# Design review: a nanobody against a GYD domain-containing protein

The target was a GYD domain-containing protein from Actinomycetes.

Target sequence: MKWSVSIVAEGDREVSHEEVLALADAVAGSGGIASGIGSMHYGAQVVVEADDRSSAVRLGTETFVGAVREAGLPAWPITTTEAISEDDDLA

Starting nanobody, numbered sequentially along the chain: EVQLLESGGGEVQPGGSLRLSCAASGFISNILLMSWYRQAPGKQREWVSTIDSRGGIQYAESVKGRFTISRDNAKNTLYLQMSSLRAEDTAVYYCATAILYLDIDLFEVYNYWGQGTLVTVKP

All structures and binding changes described here were predicted by computation, and none was measured.

## The CDR2 edge beside target Arg69

The substitution p.Gly56Tyr, in CDR2, was predicted to be damaging relative to the starting design, which remained the incumbent. Binder Gly56 had only grazed target Arg69, and the tyrosine variant could not be placed reliably on the target. Glycine takes little room and allows unusual backbone angles, and either property may have mattered here.

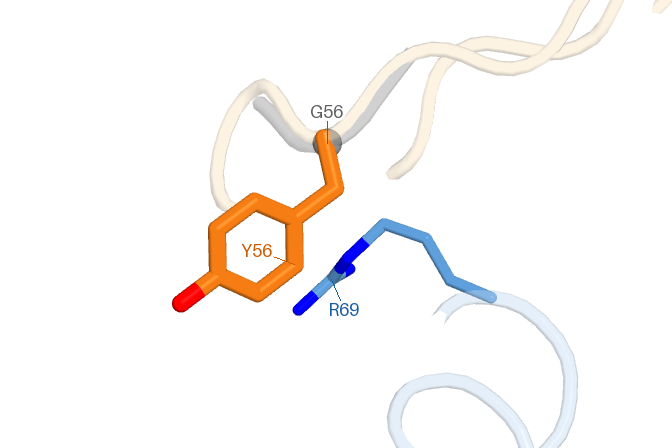
Close-up of p.Gly56Tyr near target Arg69, with the variant laid onto the earlier design's pose, the old side chain gray, the new one orange and target residues blue. Only one of the repeated predictions is pictured each time, with dashes for its possible hydrogen bonds; the text counts only contacts that most of the models share.

An acidic residue at the same position, p.Gly56Asp, was also expected to hurt. Aspartate might in principle have turned the glancing contact with target Arg69 into a salt bridge, but no dependable model of the complex emerged. A complementary charge apparently did not make up for the loss of glycine.

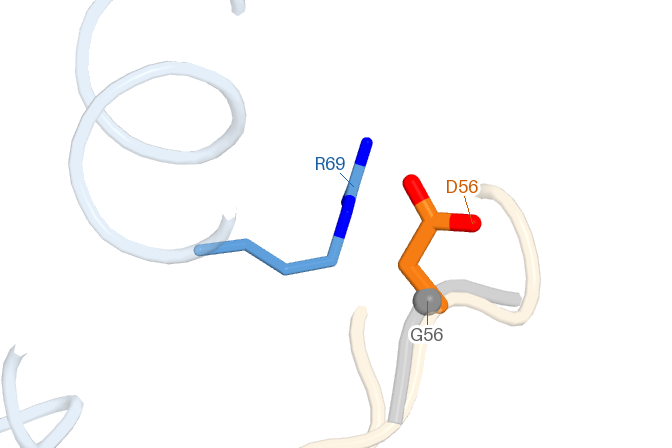
The p.Gly56Asp variant laid onto the earlier design's pose, beside target Arg69.

## CDR3 and CDR2 along the target helix

In CDR3, p.Leu102Ser decreased predicted affinity. Binder Leu102 had rested lightly against target Ser54 and Arg58, while the serine variant's binding geometry was uncertain. Even that light contact may have been useful, and a short polar side chain would offer less surface for it.

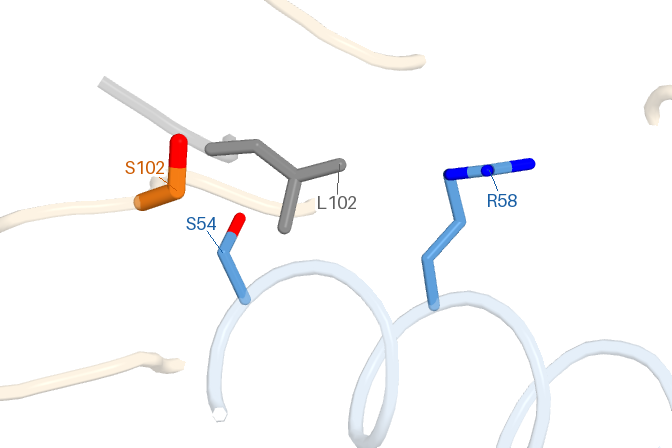
The site of p.Leu102Ser, with target Ser54 and Arg58.

Further along CDR3, p.Leu106Asp was predicted to be strongly advantageous, and this variant became the incumbent. Binder Leu106 had made no consistent contact with the target, and Asp106 only brushed target Ser54, so direct contacts did not explain so large a gain. Possibly an acid suited a helix carrying target Arg53 and Arg58, or replacing an unengaged hydrophobic side chain let the loop settle differently.

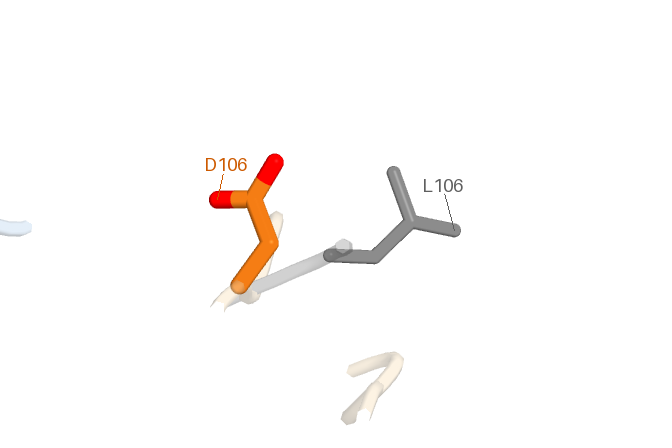
Close-up of p.Leu106Asp, with the old binder laid onto the new pose and no target residue near enough to be drawn.

With Asp106 carried forward, p.Leu102Asn sharply decreased predicted affinity. The incumbent's Leu102 lay against target Ser54, whereas the asparagine variant had no trustworthy placement. Asparagine is close to leucine in size but polar, which suggested that the position needed nonpolar character as well as volume.

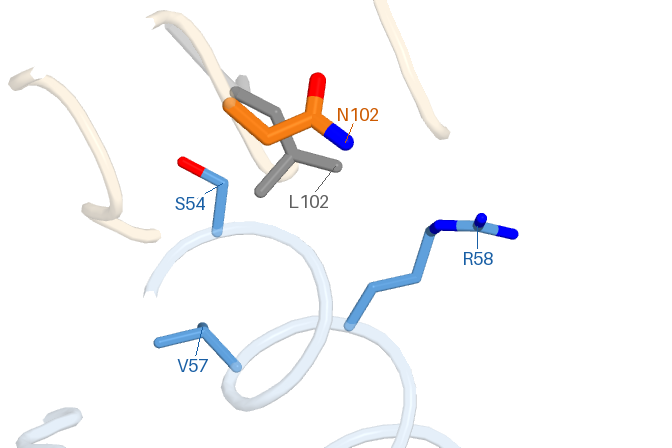
The p.Leu102Asn substitution among target Ser54, Val57 and Arg58.

Back in CDR2, p.Asp52Ala was expected to hurt badly. Binder Asp52 had packed against target Val65 and formed a salt bridge with target Arg69. Alanine cannot supply that charge pairing, the likeliest reason for the loss, although the variant's own contacts could not be established.

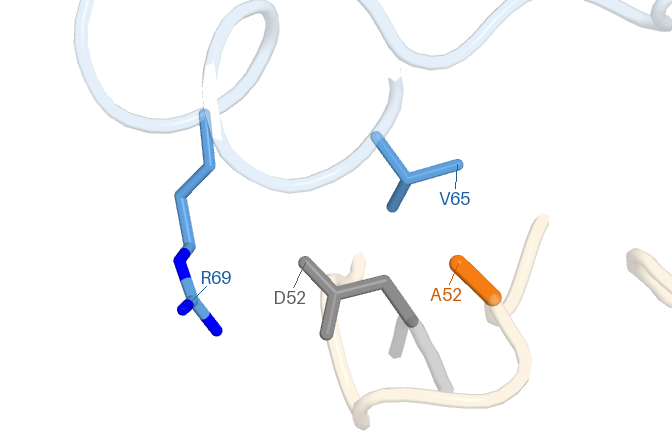
View of p.Asp52Ala with target Val65 and Arg69.

Predicted affinity increased with p.Phe107Gly in CDR3, giving a new incumbent that carried both Asp106 and Gly107. Binder Phe107 had spread across target Arg53, Val57, Thr81, Glu82 and Ala83. Glycine only skimmed Val57 and Thr81, and binder Leu100 also lost its packing against target Val57.

The contacts therefore did not account for the improvement. One possibility was that accommodating the ring strained the loop, and that glycine let the neighbouring residues sit more comfortably against the helix.

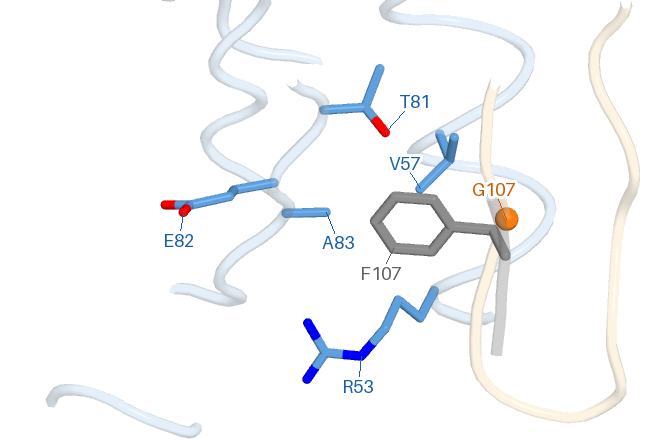
The site of p.Phe107Gly, with target Arg53, Val57, Thr81, Glu82 and Ala83.

Placing a different ring there, p.Gly107His, was predicted to be damaging, so Gly107 stayed. Where glycine had made faint contact with target Val57 and Thr81, histidine packed against target Arg53, Ser54 and Val57 and formed a hydrogen bond to Ser54. Meanwhile, the backbone of binder Asp103 lost its own hydrogen bond to that serine. As with phenylalanine, a bulky residue seemed to cost the loop more than its contacts returned.

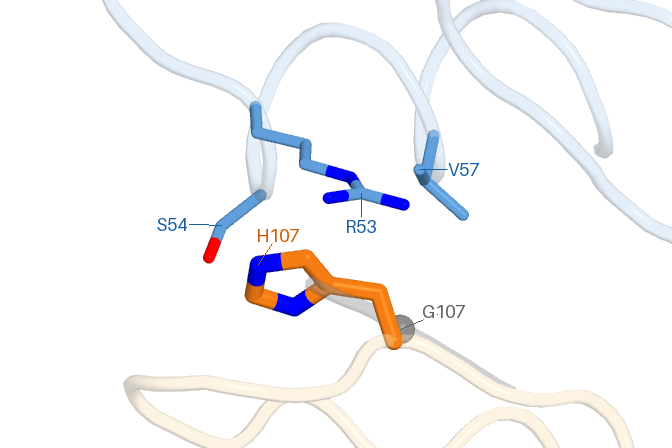
Close-up of p.Gly107His beside target Arg53, Ser54 and Val57.

The CDR3 substitution p.Leu102Phe brought a large decrease in predicted affinity. Phenylalanine lay against target Ser54 and Arg58, as leucine had, but the hydrogen bond from the binder's Asp103 backbone to target Ser54 disappeared. Hydrophobicity alone was evidently insufficient, and a broad, flat ring may have fitted this stretch of helix less well than a branched aliphatic chain.

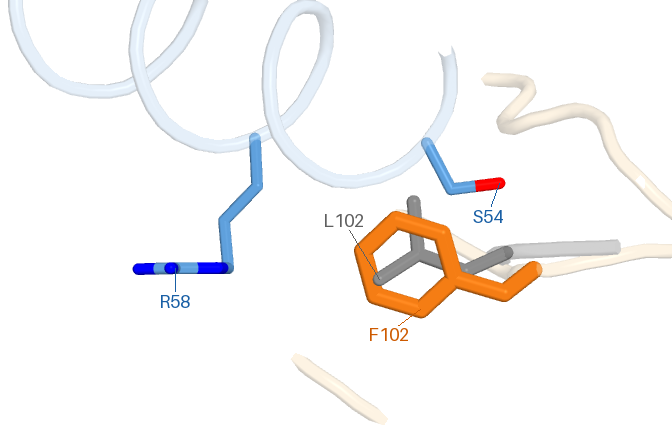
The p.Leu102Phe substitution next to target Ser54 and Arg58.

In CDR2, p.Asp52Trp was predicted to be severely damaging. The incumbent's aspartate contacted target Val65 and paired with target Arg69, while the tryptophan variant yielded no credible bound arrangement. An indole can cover a valine or stack against an arginine, but here it seemed a poor replacement for a compact negative charge.

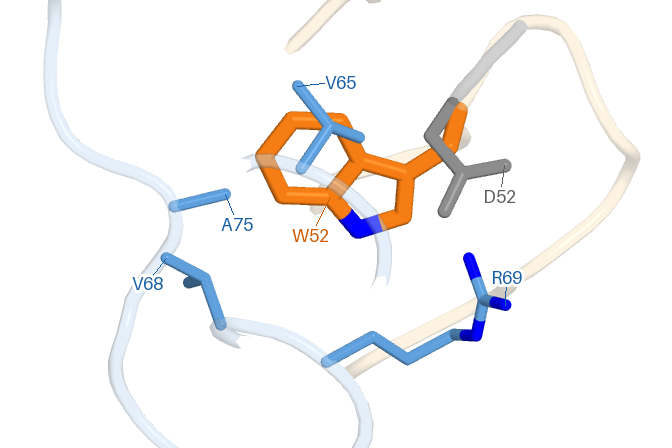
The p.Asp52Trp variant laid onto the earlier design's pose, with target Val65, Val68, Arg69 and Ala75.

Introducing an acid into CDR3 through p.Leu100Glu was expected to hurt greatly. Binder Leu100 had leaned on target Arg58, and the glutamate variant could not be positioned with confidence. Arginine has a hydrocarbon stem as well as a charged tip, so leucine may have been supplying a shaped, nonpolar contact that an opposite charge could not replace.

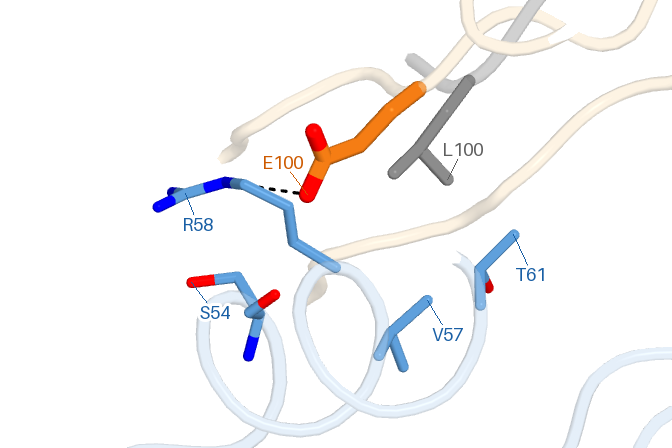
View of p.Leu100Glu with target Ser54, Val57, Arg58 and Thr61.

Lengthening an existing CDR3 acid, p.Asp106Glu, was predicted to be tolerated, with essentially no change, and the incumbent kept Asp106. The aspartate's backbone had formed a hydrogen bond to target Ser54, whereas glutamate made only marginal contact with that residue. This suggested that the charge or polarity common to both acids mattered more than their length or that particular bond.

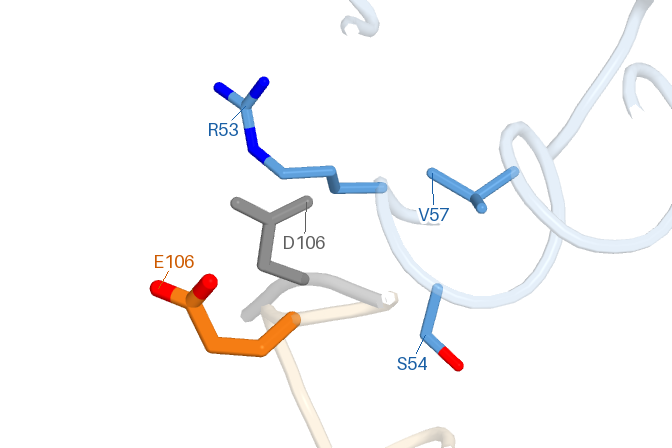
The site of p.Asp106Glu, with target Arg53, Ser54 and Val57.

Predicted affinity decreased steeply with p.Asp52Gln in CDR2. No reliable complex showed what replaced the aspartate's packing against target Val65 or its salt bridge to target Arg69. Glutamine can form hydrogen bonds, but it is neutral and longer. Together with alanine and tryptophan, it pointed to a need for the carboxylate, though charge and size were never tested separately.

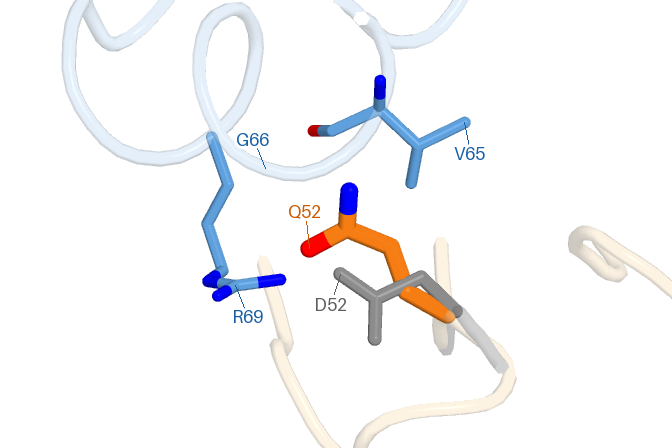
The p.Asp52Gln variant laid onto the earlier design's pose, near target Val65, Gly66 and Arg69.

At binder position 102 in CDR3, p.Leu102Tyr was predicted to be highly damaging. Tyrosine retained leucine's packing partners, target Ser54 and Arg58, so the contacts offered no explanation. The agreement with phenylalanine suggested that an aromatic ring was a poor shape for the site, with or without a hydroxyl.

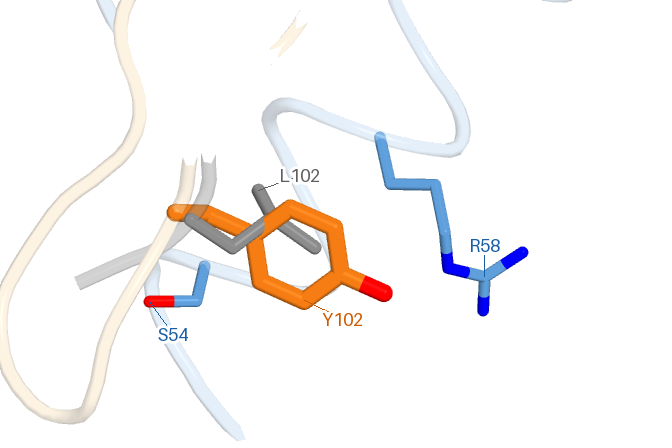
Close-up of p.Leu102Tyr against target Ser54 and Arg58.

## The target loop around Ala75 and the neighbouring helix

The CDR1 substitution p.Ser35Asp was expected to hurt severely. Binder Ser35 had been just within reach of target Ala75, and the aspartate variant's placement was unresolved. Ala75 belonged to a largely nonpolar target loop that also held Pro74, Trp76 and Pro77. A carboxylate there would probably have had to shed water without gaining a positive partner.

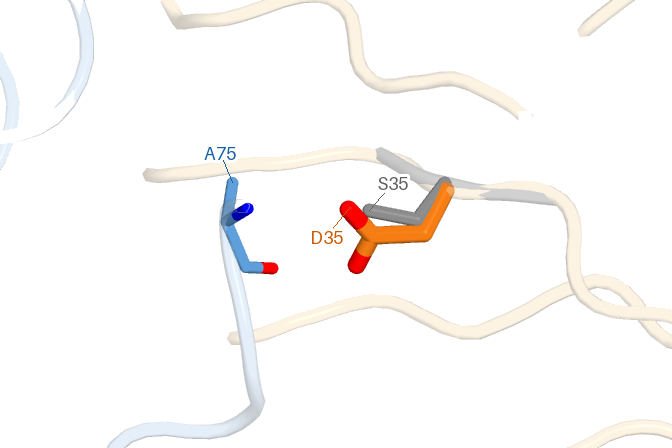
The p.Ser35Asp variant laid onto the earlier design's pose, beside target Ala75.

Exchanging isomers in CDR3, p.Leu100Ile, greatly decreased predicted affinity. Leucine had packed against target Arg58, whereas isoleucine met target Val57. In the binder framework, Tyr37 gained a hydrogen bond to the backbone of target Ala75 and packing against target Pro77, and Trp47 gained contact with Ala75. However, binder Leu33 lost its contact with that alanine, and binder Asp103 lost its backbone hydrogen bond to target Ser54.

Isoleucine branches closer to the backbone than leucine does. That difference may have altered how the nanobody sat on the target, at a cost the new framework contacts did not recover.

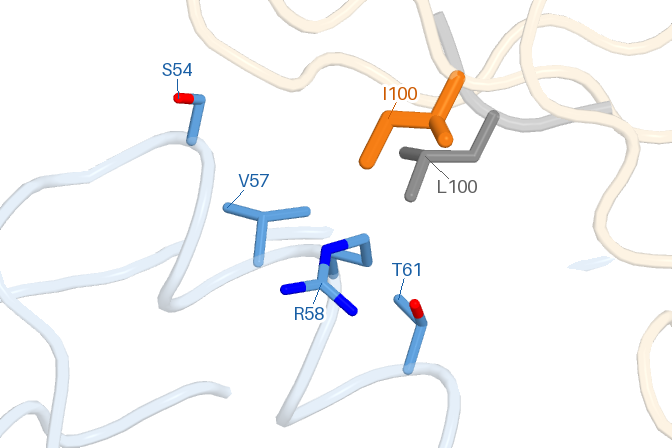
The p.Leu100Ile substitution among target Ser54, Val57, Arg58 and Thr61.

In CDR2, p.Gly56Trp was predicted to be very damaging. Tryptophan packed against target Arg69, which glycine had scarcely reached, but that arginine lost its salt bridge with binder Asp52 and its packing with binder Gln58. The new contact appeared to come at the expense of more valuable ones. Along with tyrosine and aspartate, it suggested that a side chain at position 56 disturbed the arrangement of CDR2 around Arg69.

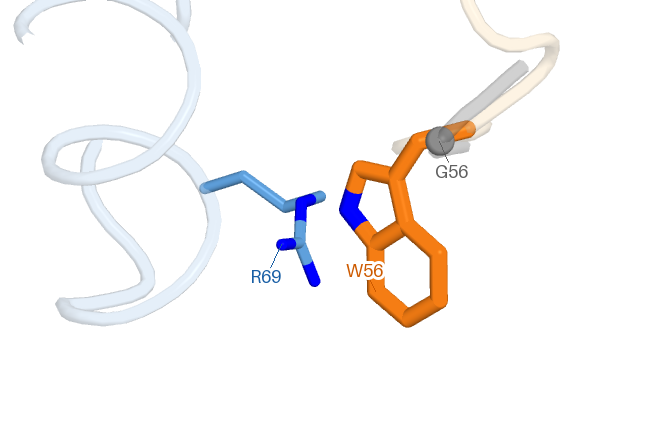
View of p.Gly56Trp with target Arg69.

The CDR3 variant p.Leu102His was expected to hurt substantially, and the incumbent was retained. Histidine kept leucine's packing against target Arg58 and exchanged the packing against target Ser54 for a hydrogen bond. Binder Tyr37 gained contact with target Pro77, and the backbone of binder Asp106 gained hydrogen bonds to target Arg53 and to the backbone of Ser54. Binder Asp103, however, lost its backbone bond to Ser54.

That loss could not explain the whole series at position 102, because tyrosine had fared poorly without it. The more consistent inference was that the site preferred leucine's combination of size, shape and nonpolar surface.

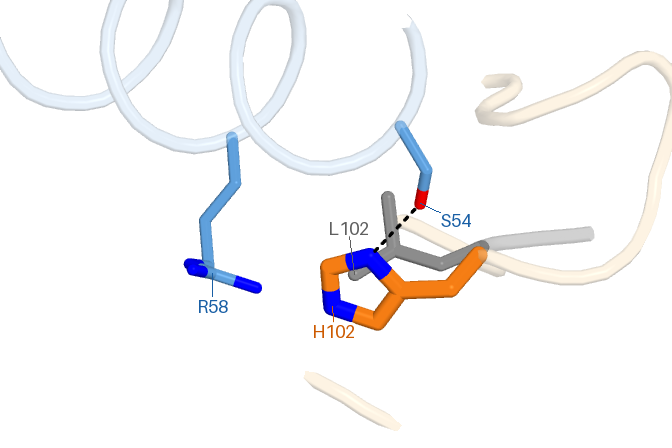
The site of p.Leu102His, with target Ser54 and Arg58.

## The interface as a whole

The best design overall carried p.Leu106Asp and p.Phe107Gly. Its predicted affinity was far higher than that of the starting nanobody, and its interface was modelled with moderate confidence.

Final nanobody sequence: EVQLLESGGGEVQPGGSLRLSCAASGFISNILLMSWYRQAPGKQREWVSTIDSRGGIQYAESVKGRFTISRDNAKNTLYLQMSSLRAEDTAVYYCATAILYLDIDDGEVYNYWGQGTLVTVKP

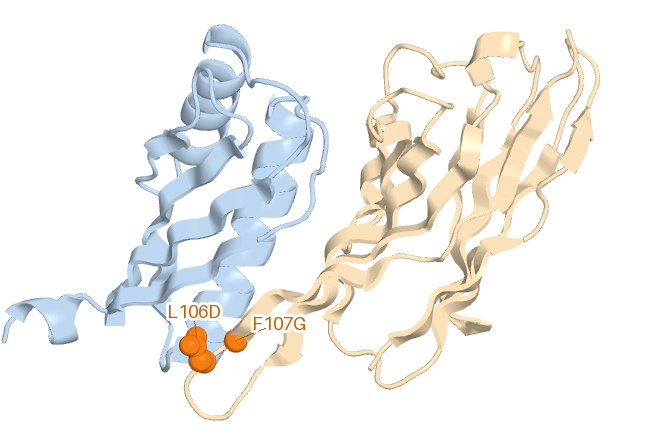
The whole final complex, with the target pale blue, the binder pale orange and the changes from the start, p.Leu106Asp and p.Phe107Gly, as orange spheres.

The predictions favored a binder that covered both the target helix from Arg53 to Arg69 and the loop that followed it. On the helix, binder Leu32 met Thr61 and binder Leu33 met Val65. On the loop, binder Leu33 and Thr50 covered Ala75, while binder Trp47, Asn111 and Val109 lay against Pro74, Pro77 and Ile78, respectively. Binder Gln58 and Asn111 added hydrogen bonds to the target backbone at Leu73 and Ile78. None of these binder positions was varied, so their importance was inferred from the modelled structure alone.

Around target Arg69, the predictions favored a short acid at binder position 52 for the salt bridge, with glycine at position 56. Near target Ser54 and Arg58, they favored leucine at binder positions 100 and 102, either acid at 106, and glycine over a ring at 107. Beside target Ala75, small, neutral serine was preferred to aspartate at binder position 35.

The changes to avoid in the binder, on these predictions, were neutralizing Asp52, enlarging Gly56, placing an acid at 35 or 100, shifting the branch point of Leu100, and putting polar or aromatic residues at 102. Added contacts were a poor guide on their own, since several variants gained packing or hydrogen bonds, disturbed existing interactions with target Ser54 or Arg69, and were predicted to bind more weakly.